# Recognizing a mixed acidic and nonpolar surface on FHS56_000300

A surface that sets carboxylates beside hydrocarbon side chains and exposed backbone poses a chemical dilemma. Burying its nonpolar groups is favorable, but doing so strips water from their polar neighbors. The UPF0102 protein FHS56_000300, from Cytophagales, presents such a site to a 93-residue minibinder. All structures and binding effects described here are computed predictions, not laboratory measurements.

Target sequence: MKKTSRQNGHRGEALAAAFLQQKGYRIEARNWRYGHYEIDLIARTGNLLVFVEVKSRRSTAFGFPEQFVSHAQAARIMEAAEAYILERAWCGNIRFDIIAIKLVSSGQHLIEHFEDVFS

Starting binder: MKKKKKRFESIRQFLKHFLKRLLGKFSKKDKELVKEIKKYIKILEKGDLSFKILKEIVKFLKKLLKSDDIDDEEKERIAKVIAFIKKQYEKEQ

Predicted structure:
């Protein structure tokens, strides 16, 4: 039975959410959808709302995970974020982040948090 | 010593992102609208956003509501953005 890609996605999101919670963020939404758009995590700290894309990789011989967010993907994330902001009438600051989860051969993981990637 | 807060920083961030996305959807058929969107993106990228500039952007967005180059779904979102900007005006009082 093959469960690897879907289970890895859920595991990566769970790790990213726990990481953000440990940093003092509150998770406002997970896998938030609006039409054709989906945001992996939406988090909040004080007057700052953060839209987070989670990326998981097994290889350690690669470039930075932020290289995998194309202009098209960025546009889709931004469109979904607009809908969330307008729907909730959010009047505070906003930020777009990437959390990269690197899976290493020992079953361990490394988490990198890239803040403000769409500034 | 306290760092000076930028006026309208959250709405500046939102508008910059919104106009950049909107620009990406535009046909090059309407060179006047493309030129005007690019103007406001440059202003928003510089940082400071004044009450005067916000009024100009609202006026421009209202002009977009009359454009045949923008579909009804986007016009609905533009109308919501105008209301959102006006709500920020009221909070400054």

The binder meets the target through helices 1 and 4. Each trial makes one or more swaps in the current lead, the best binder so far, and is judged against it.

## The contact faces of helices 1 and 4

Trial 1 makes the swaps S10->H/V81->M/K91->L. On helix 1, S10 lies against target C91 and G92 and hydrogen-bonds to the C91 backbone. On helix 4, V81 meets target L86 and K91 grazes target C91. When introduced into this binder, the swaps greatly impair predicted binding. H10 only brushes target I94, and binder Q13 and R77 lose their bonds to the target backbone. Since M81 and L91 keep their predecessors' partners, the bulky histidine is a plausible but unproven cause.

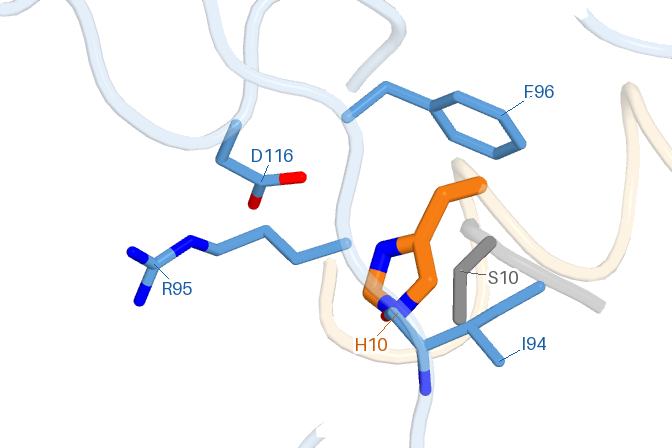
Binder S10->H near target I94, R95, F96 and D116, with the old side chain in gray overlaid on the new pose, the new one in orange and target residues in blue. Each close-up shows one of several predicted models, with close polar atoms joined by dashes; the description keeps to bonds found in a majority of the models.

Trial 2 tests V81->I, enlarging the valine that rests on target L86. Set against the current lead, this variant is a weaker predicted binder. I81 still meets L86, but the binder shifts: its S10 and Q13 trade bonds to target C91 and I94 for bonds to D116 and F118. Even one extra carbon may be enough to reseat the helices.

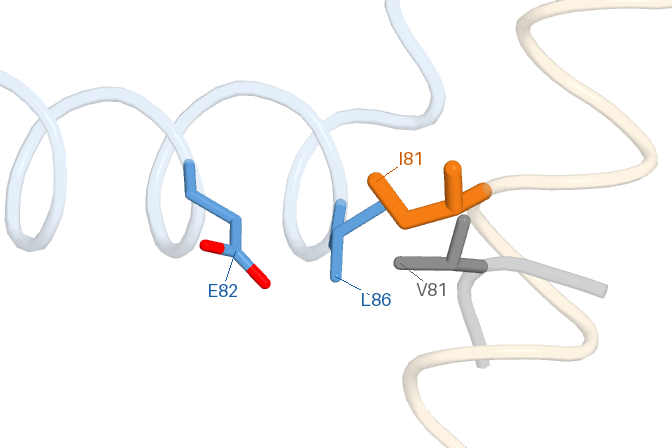
Binder V81->I beside target E82 and L86.

Trial 3 combines R21->H/R77->H/Q88->M. Both arginines form salt bridges with target E82, R21 also pairs with target E79, and Q88 rests on target C91. In the prediction, the combination seems to hurt binding. The binder moves, bringing H21 to target H71 and M78, and M88 to target I85 and L86. H77 hydrogen-bonds to E82, but the salt bridges are gone. Short, mostly neutral histidines are probably poor substitutes for arginine here.

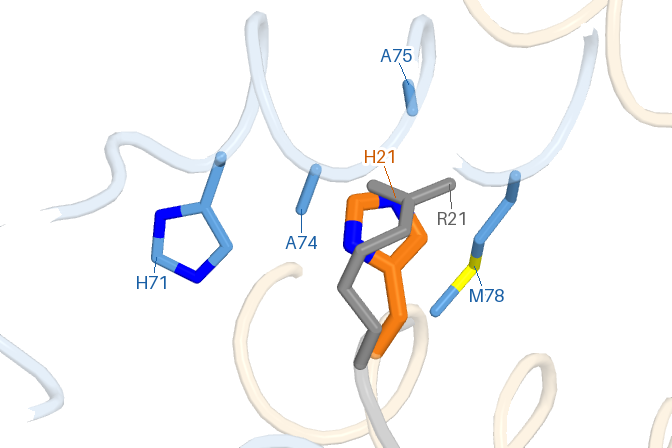
Binder R21->H near target H71, A75 and M78, with the old binder overlaid on the new pose.

Trial 4 introduces F14->A/F18->M/K80->R. Binder F14 nestles against target E82, I85 and L86, F18 leans on E82, and K80 skims target Y34 and L86. With these swaps in place, predicted binding falls sharply. No reliable bound arrangement emerges. Removing the F14 ring would hollow out the nonpolar contact, although the other swaps may contribute.

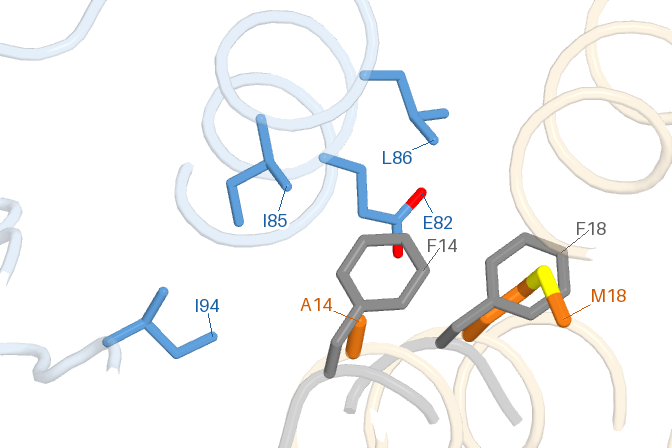
Binder F14->A/F18->M overlaid on the earlier pose, with target E82, I85, L86 and I94.

## Helix 4 and the target loop

Trial 5 makes the single swap K91->R, where the binder lysine only just reaches target C91. Against the target, this makes for a worse predicted binder. The arginine's contact is equally faint, while binder S10 leaves target G92 and Q13 loses its bond to target I94. The local contacts do not explain these distant changes.

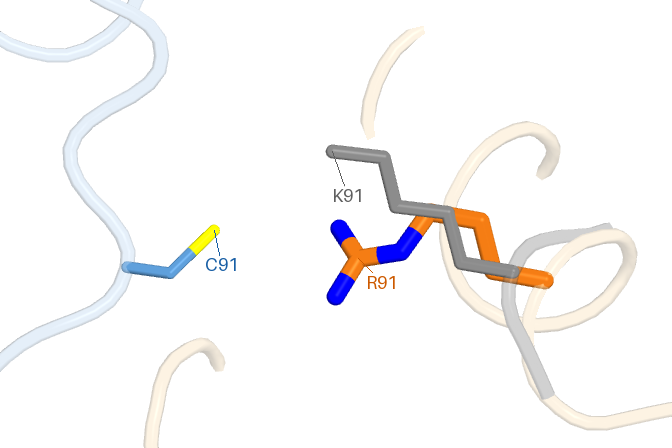
Binder K91->R near target C91, with the old binder overlaid on the new pose.

Trial 6 tests F84->Y, on a ring that covers target I85, L86 and A89. Predicted affinity improves over the current lead. Tyrosine keeps those partners and adds a hydrogen bond to the backbone of target W90. The likely benefit is that its hydroxyl satisfies a polar group at the edge of a nonpolar patch without sacrificing any packing. Y84 is carried forward.

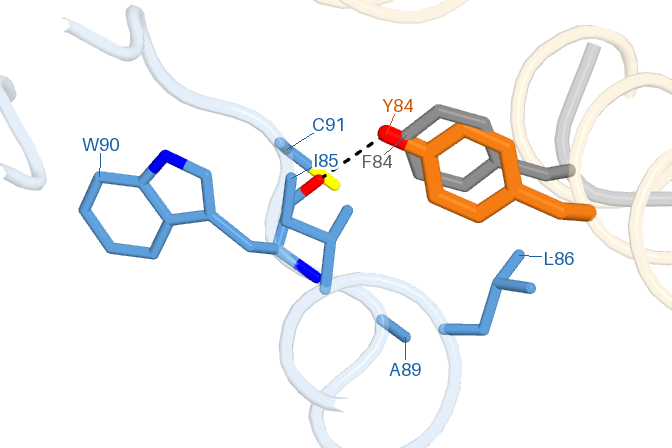
Binder F84->Y with target I85, L86, A89, W90 and C91.

## Facing the target helix around E82

Trial 7 applies F18->L to the binder ring lying against target E82. When introduced into this binder, the swap impairs predicted binding. Leucine still touches E82, so no lost partner accounts for the result. A broad, flat ring may cover the glutamate's methylene groups better than a branched side chain does.

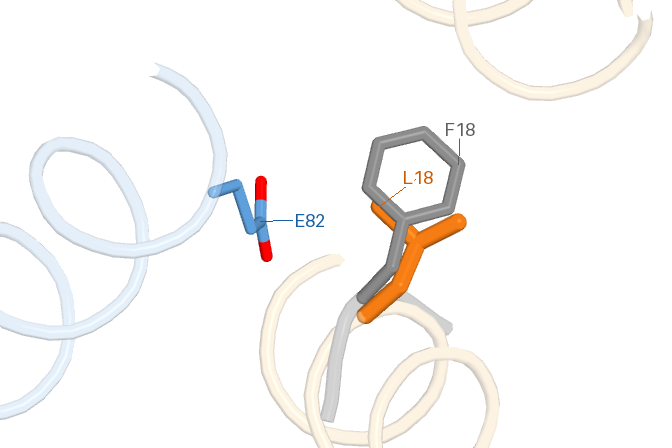
Binder F18->L beside target E82.

Trial 8 combines F18->W/R21->Q/E73->R. Binder F18 contacts target E82, R21 touches target M78 and bridges E79 and E82, and binder E73 sits near the like charge of E79. Set against the current lead, the variant is predicted to be a far weaker binder. Its placement on the target is uncertain. Any relief of repulsion at position 73 is apparently outweighed, perhaps by the missing charge at 21 or the bulk of tryptophan.

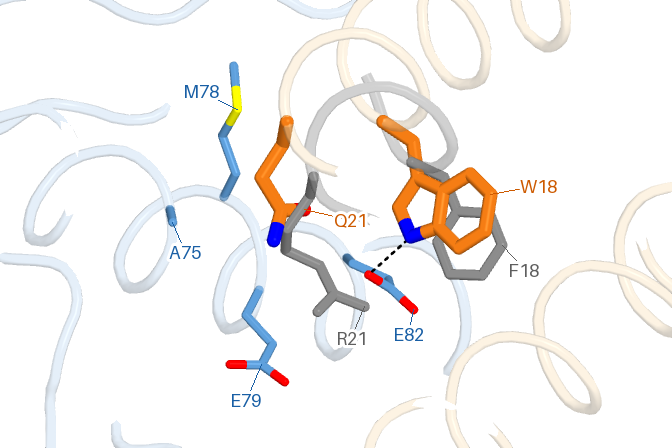
Binder F18->W/R21->Q with target A75, M78, E79 and E82.

Trial 9 makes the swaps F14->G/F18->Q/K80->M. Together the two binder rings cover target E82, I85 and L86, while K80 lightly touches L86. The set seems to hurt predicted binding severely. The variant finds no dependable docking position. As in trial 4, both rings are removed, which probably costs central packing, and glycine may also loosen helix 1.

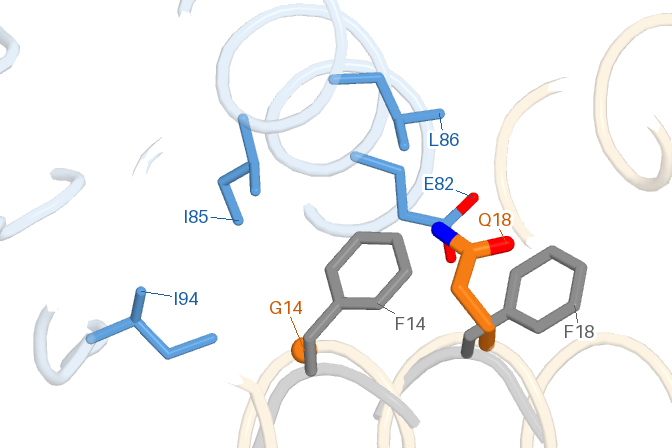
Binder F14->G/F18->Q overlaid on the earlier pose, with target E82, I85, L86 and I94.

Trial 10 introduces F14->Q/R77->K/Y84->W. Binder F14 and Y84 share target I85 and L86, with Y84 also bonding to target W90. Binder R77 pairs with target E82 and hydrogen-bonds to Y34 and the E79 backbone. With these swaps in place, computed binding falls steeply. The complex is too uncertain for contacts to be read. Each swap has a possible cost: glutamine is polar, lysine lacks arginine's spread of hydrogen-bond donors, and tryptophan has no hydroxyl.

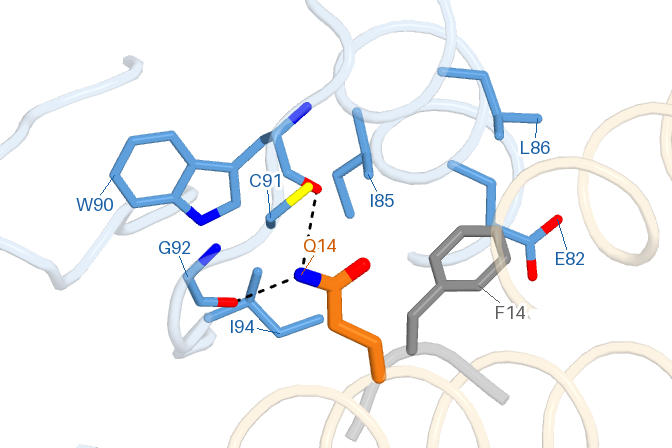
Binder F14->Q among target E82, I85, L86, W90 and I94.

Trial 11 tests R21->E alone, reversing the charge that pairs with target E79 and E82. Against the target, this makes for a much worse predicted binder. No well-defined complex results. A carboxylate facing two others would turn attraction into repulsion, and with no accompanying swap, the loss can be assigned to this position.

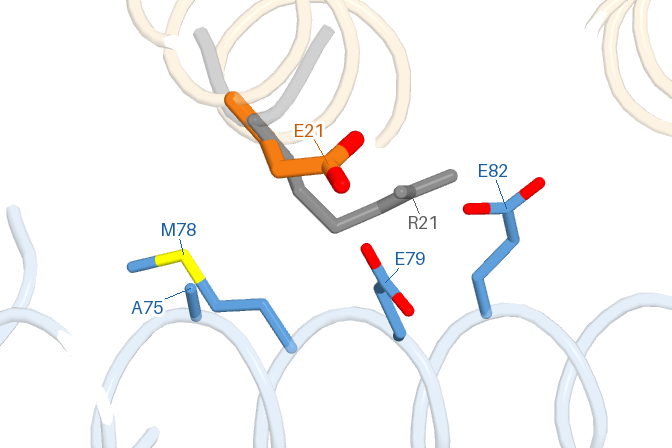
Binder R21->E with target A75, M78, E79 and E82.

## Along helix 1 and the target strands

Trial 12 combines S10->A/H17->Y/G24->E. Binder S10 bonds to the backbone of target C91, H17 rests on target I94, F96 and F118, and G24 has no lasting partner. When introduced into this binder, the swaps improve predicted binding. Y17 keeps the histidine's partners, reaches target M78 and hydrogen-bonds to target D116, while E24 meets target A75. A10 stays against target G92 without the serine's bond, and binder V81 leaves target L86. Broader coverage probably outweighs these losses, though no swap can be credited alone. All three are carried forward.

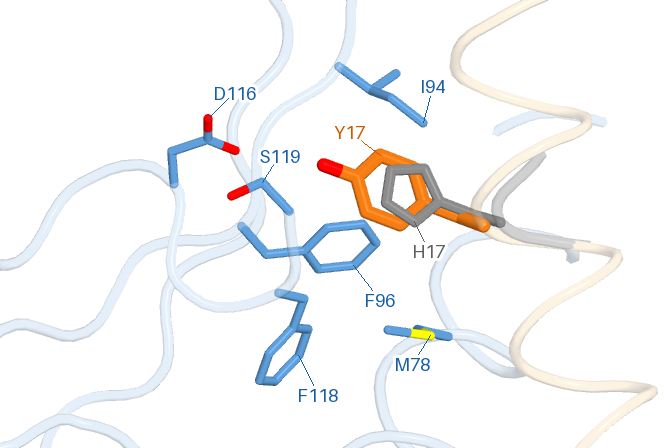
Binder H17->Y with target M78, I94, F96, D116 and F118.

Trial 13 makes the swaps M1->Q/F18->Y/A83->K. Binder M1, at the chain's start, and binder A83, on helix 4, make no persistent target contact, whereas F18 meets target E82. Set against the current lead, the variant is a weaker predicted binder. Y18 stays on E82, Q1 and K83 remain unengaged, and binder V81 regains target L86. These contacts leave the decline unexplained.

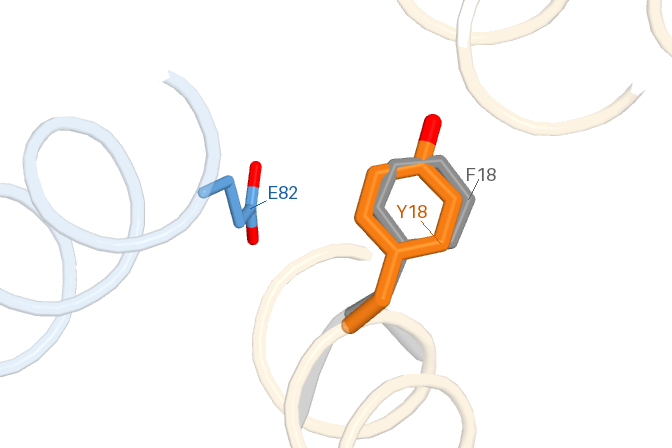
Binder F18->Y beside target E82.

Trial 14 introduces E9->K/Q13->I/F18->Y. Binder E9 grazes target N93, Q13 lies on N93 and bonds to the target I94 backbone, and F18 contacts target E82. In the prediction, the set seems to hurt binding badly. The binder slides, with K9 pairing with target D116 and I13 meeting target M78 and S119. Y18 keeps E82, but binder Y17 abandons target I94 and F96. Isoleucine's side chain cannot hydrogen-bond to the strand, and the new salt bridge may encourage the displaced arrangement.

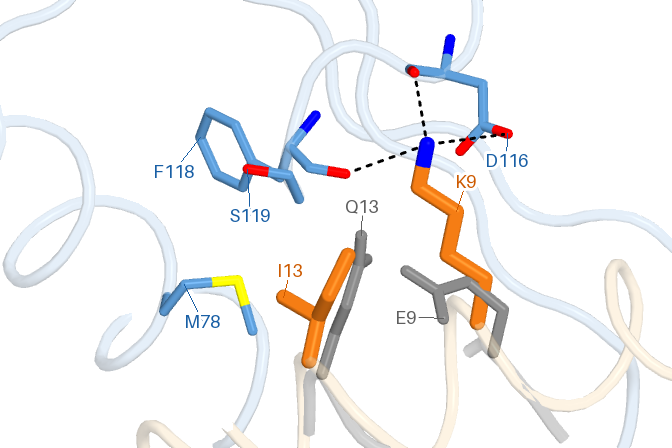
Binder E9->K/Q13->I near target M78, D116, F118 and S119, with the old binder overlaid on the new pose.

Trial 15 combines E9->Y/A10->L/R21->V. Binder E9 skims target N93, A10 sits against target G92, and R21 stretches along target A75, M78 and E79 to pair with E82. With these swaps in place, expected binding falls a long way. The variant has no trustworthy placement. Valine offers neither arginine's reach nor its charge, and leucine may crowd the target loop.

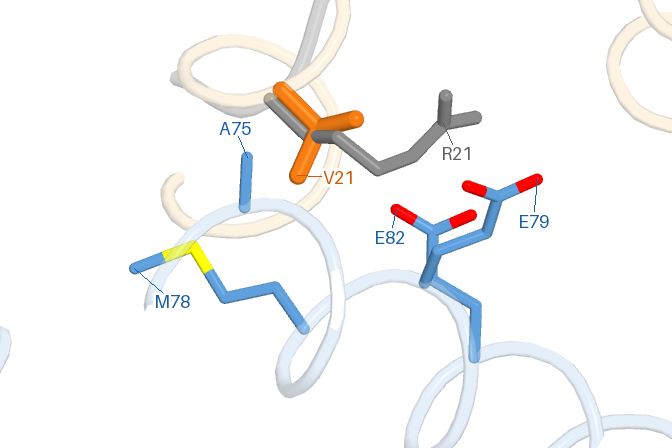
Binder R21->V overlaid on the earlier pose, with target A75, M78, E79 and E82.

## The charged periphery

Trial 16 reverses three binder charges with E45->K/E73->K/K80->E. Neither E45, on helix 2, nor E73 has a stable target partner in the current lead, and K80 only brushes target L86. Predicted affinity improves over that lead. The new residues are just as detached, though binder R77 now also lies against L86. Direct contacts explain little here, but the more positive net charge may suit the acidic site. The swaps are kept.

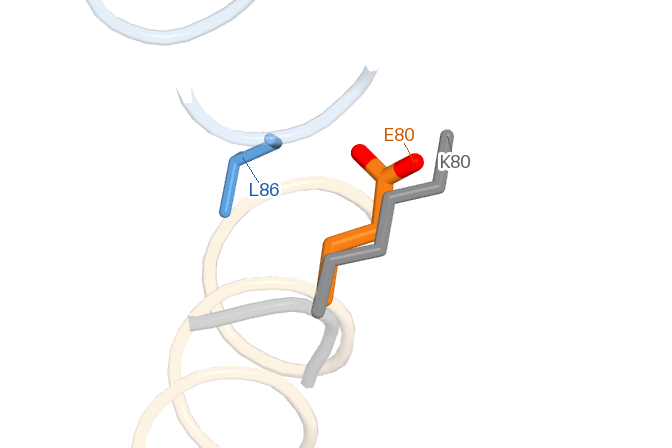
Binder K80->E near target L86.

## The interface as a whole

The best design comes from trial 16 and is predicted to bind far better than the starting binder. It carries S10->A/H17->Y/G24->E/E45->K/E73->K/K80->E/F84->Y.

Final binder: MKKKKKRFEAIRQFLKYFLKRLLEKFSKKDKELVKEIKKYIKILKKGDLSFKILKEIVKFLKKLLKSDDIDDKEKERIAEVIAYIKKQYEKEQ

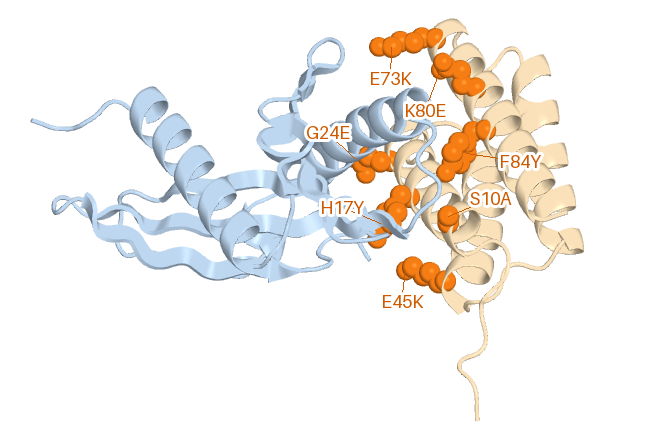
The final complex, with the target in pale blue, the binder in pale orange and side chains that differ from the start as orange spheres.

The predictions favor an aromatic center flanked by long, positive side chains. Binder F14 covers target E82, I85 and L86, with F18 alongside, while binder R21 and R77 pair with the E82 carboxylate. Single swaps support phenylalanine over leucine at 18 and arginine over glutamate at 21. The case for F14 and R77 rests on their contacts and on combined swaps.

Around this center, the predictions favor side chains that both pack and satisfy exposed backbone, as binder Y84 does at target W90 and Q13 does along target N93 and I94. A small residue at binder position 10, tyrosine at 17 and glutamate at 24 are favored as a group, although the Y17 bond to target D116 does not persist in the final design. The peripheral charge reversals are likewise supported only as a set.

The predictions disfavor an acid at binder position 21, isoleucine at 81 and arginine at 91. They also argue against combinations that enlarge position 10, remove the F14 ring, or give up Q13 or either central arginine.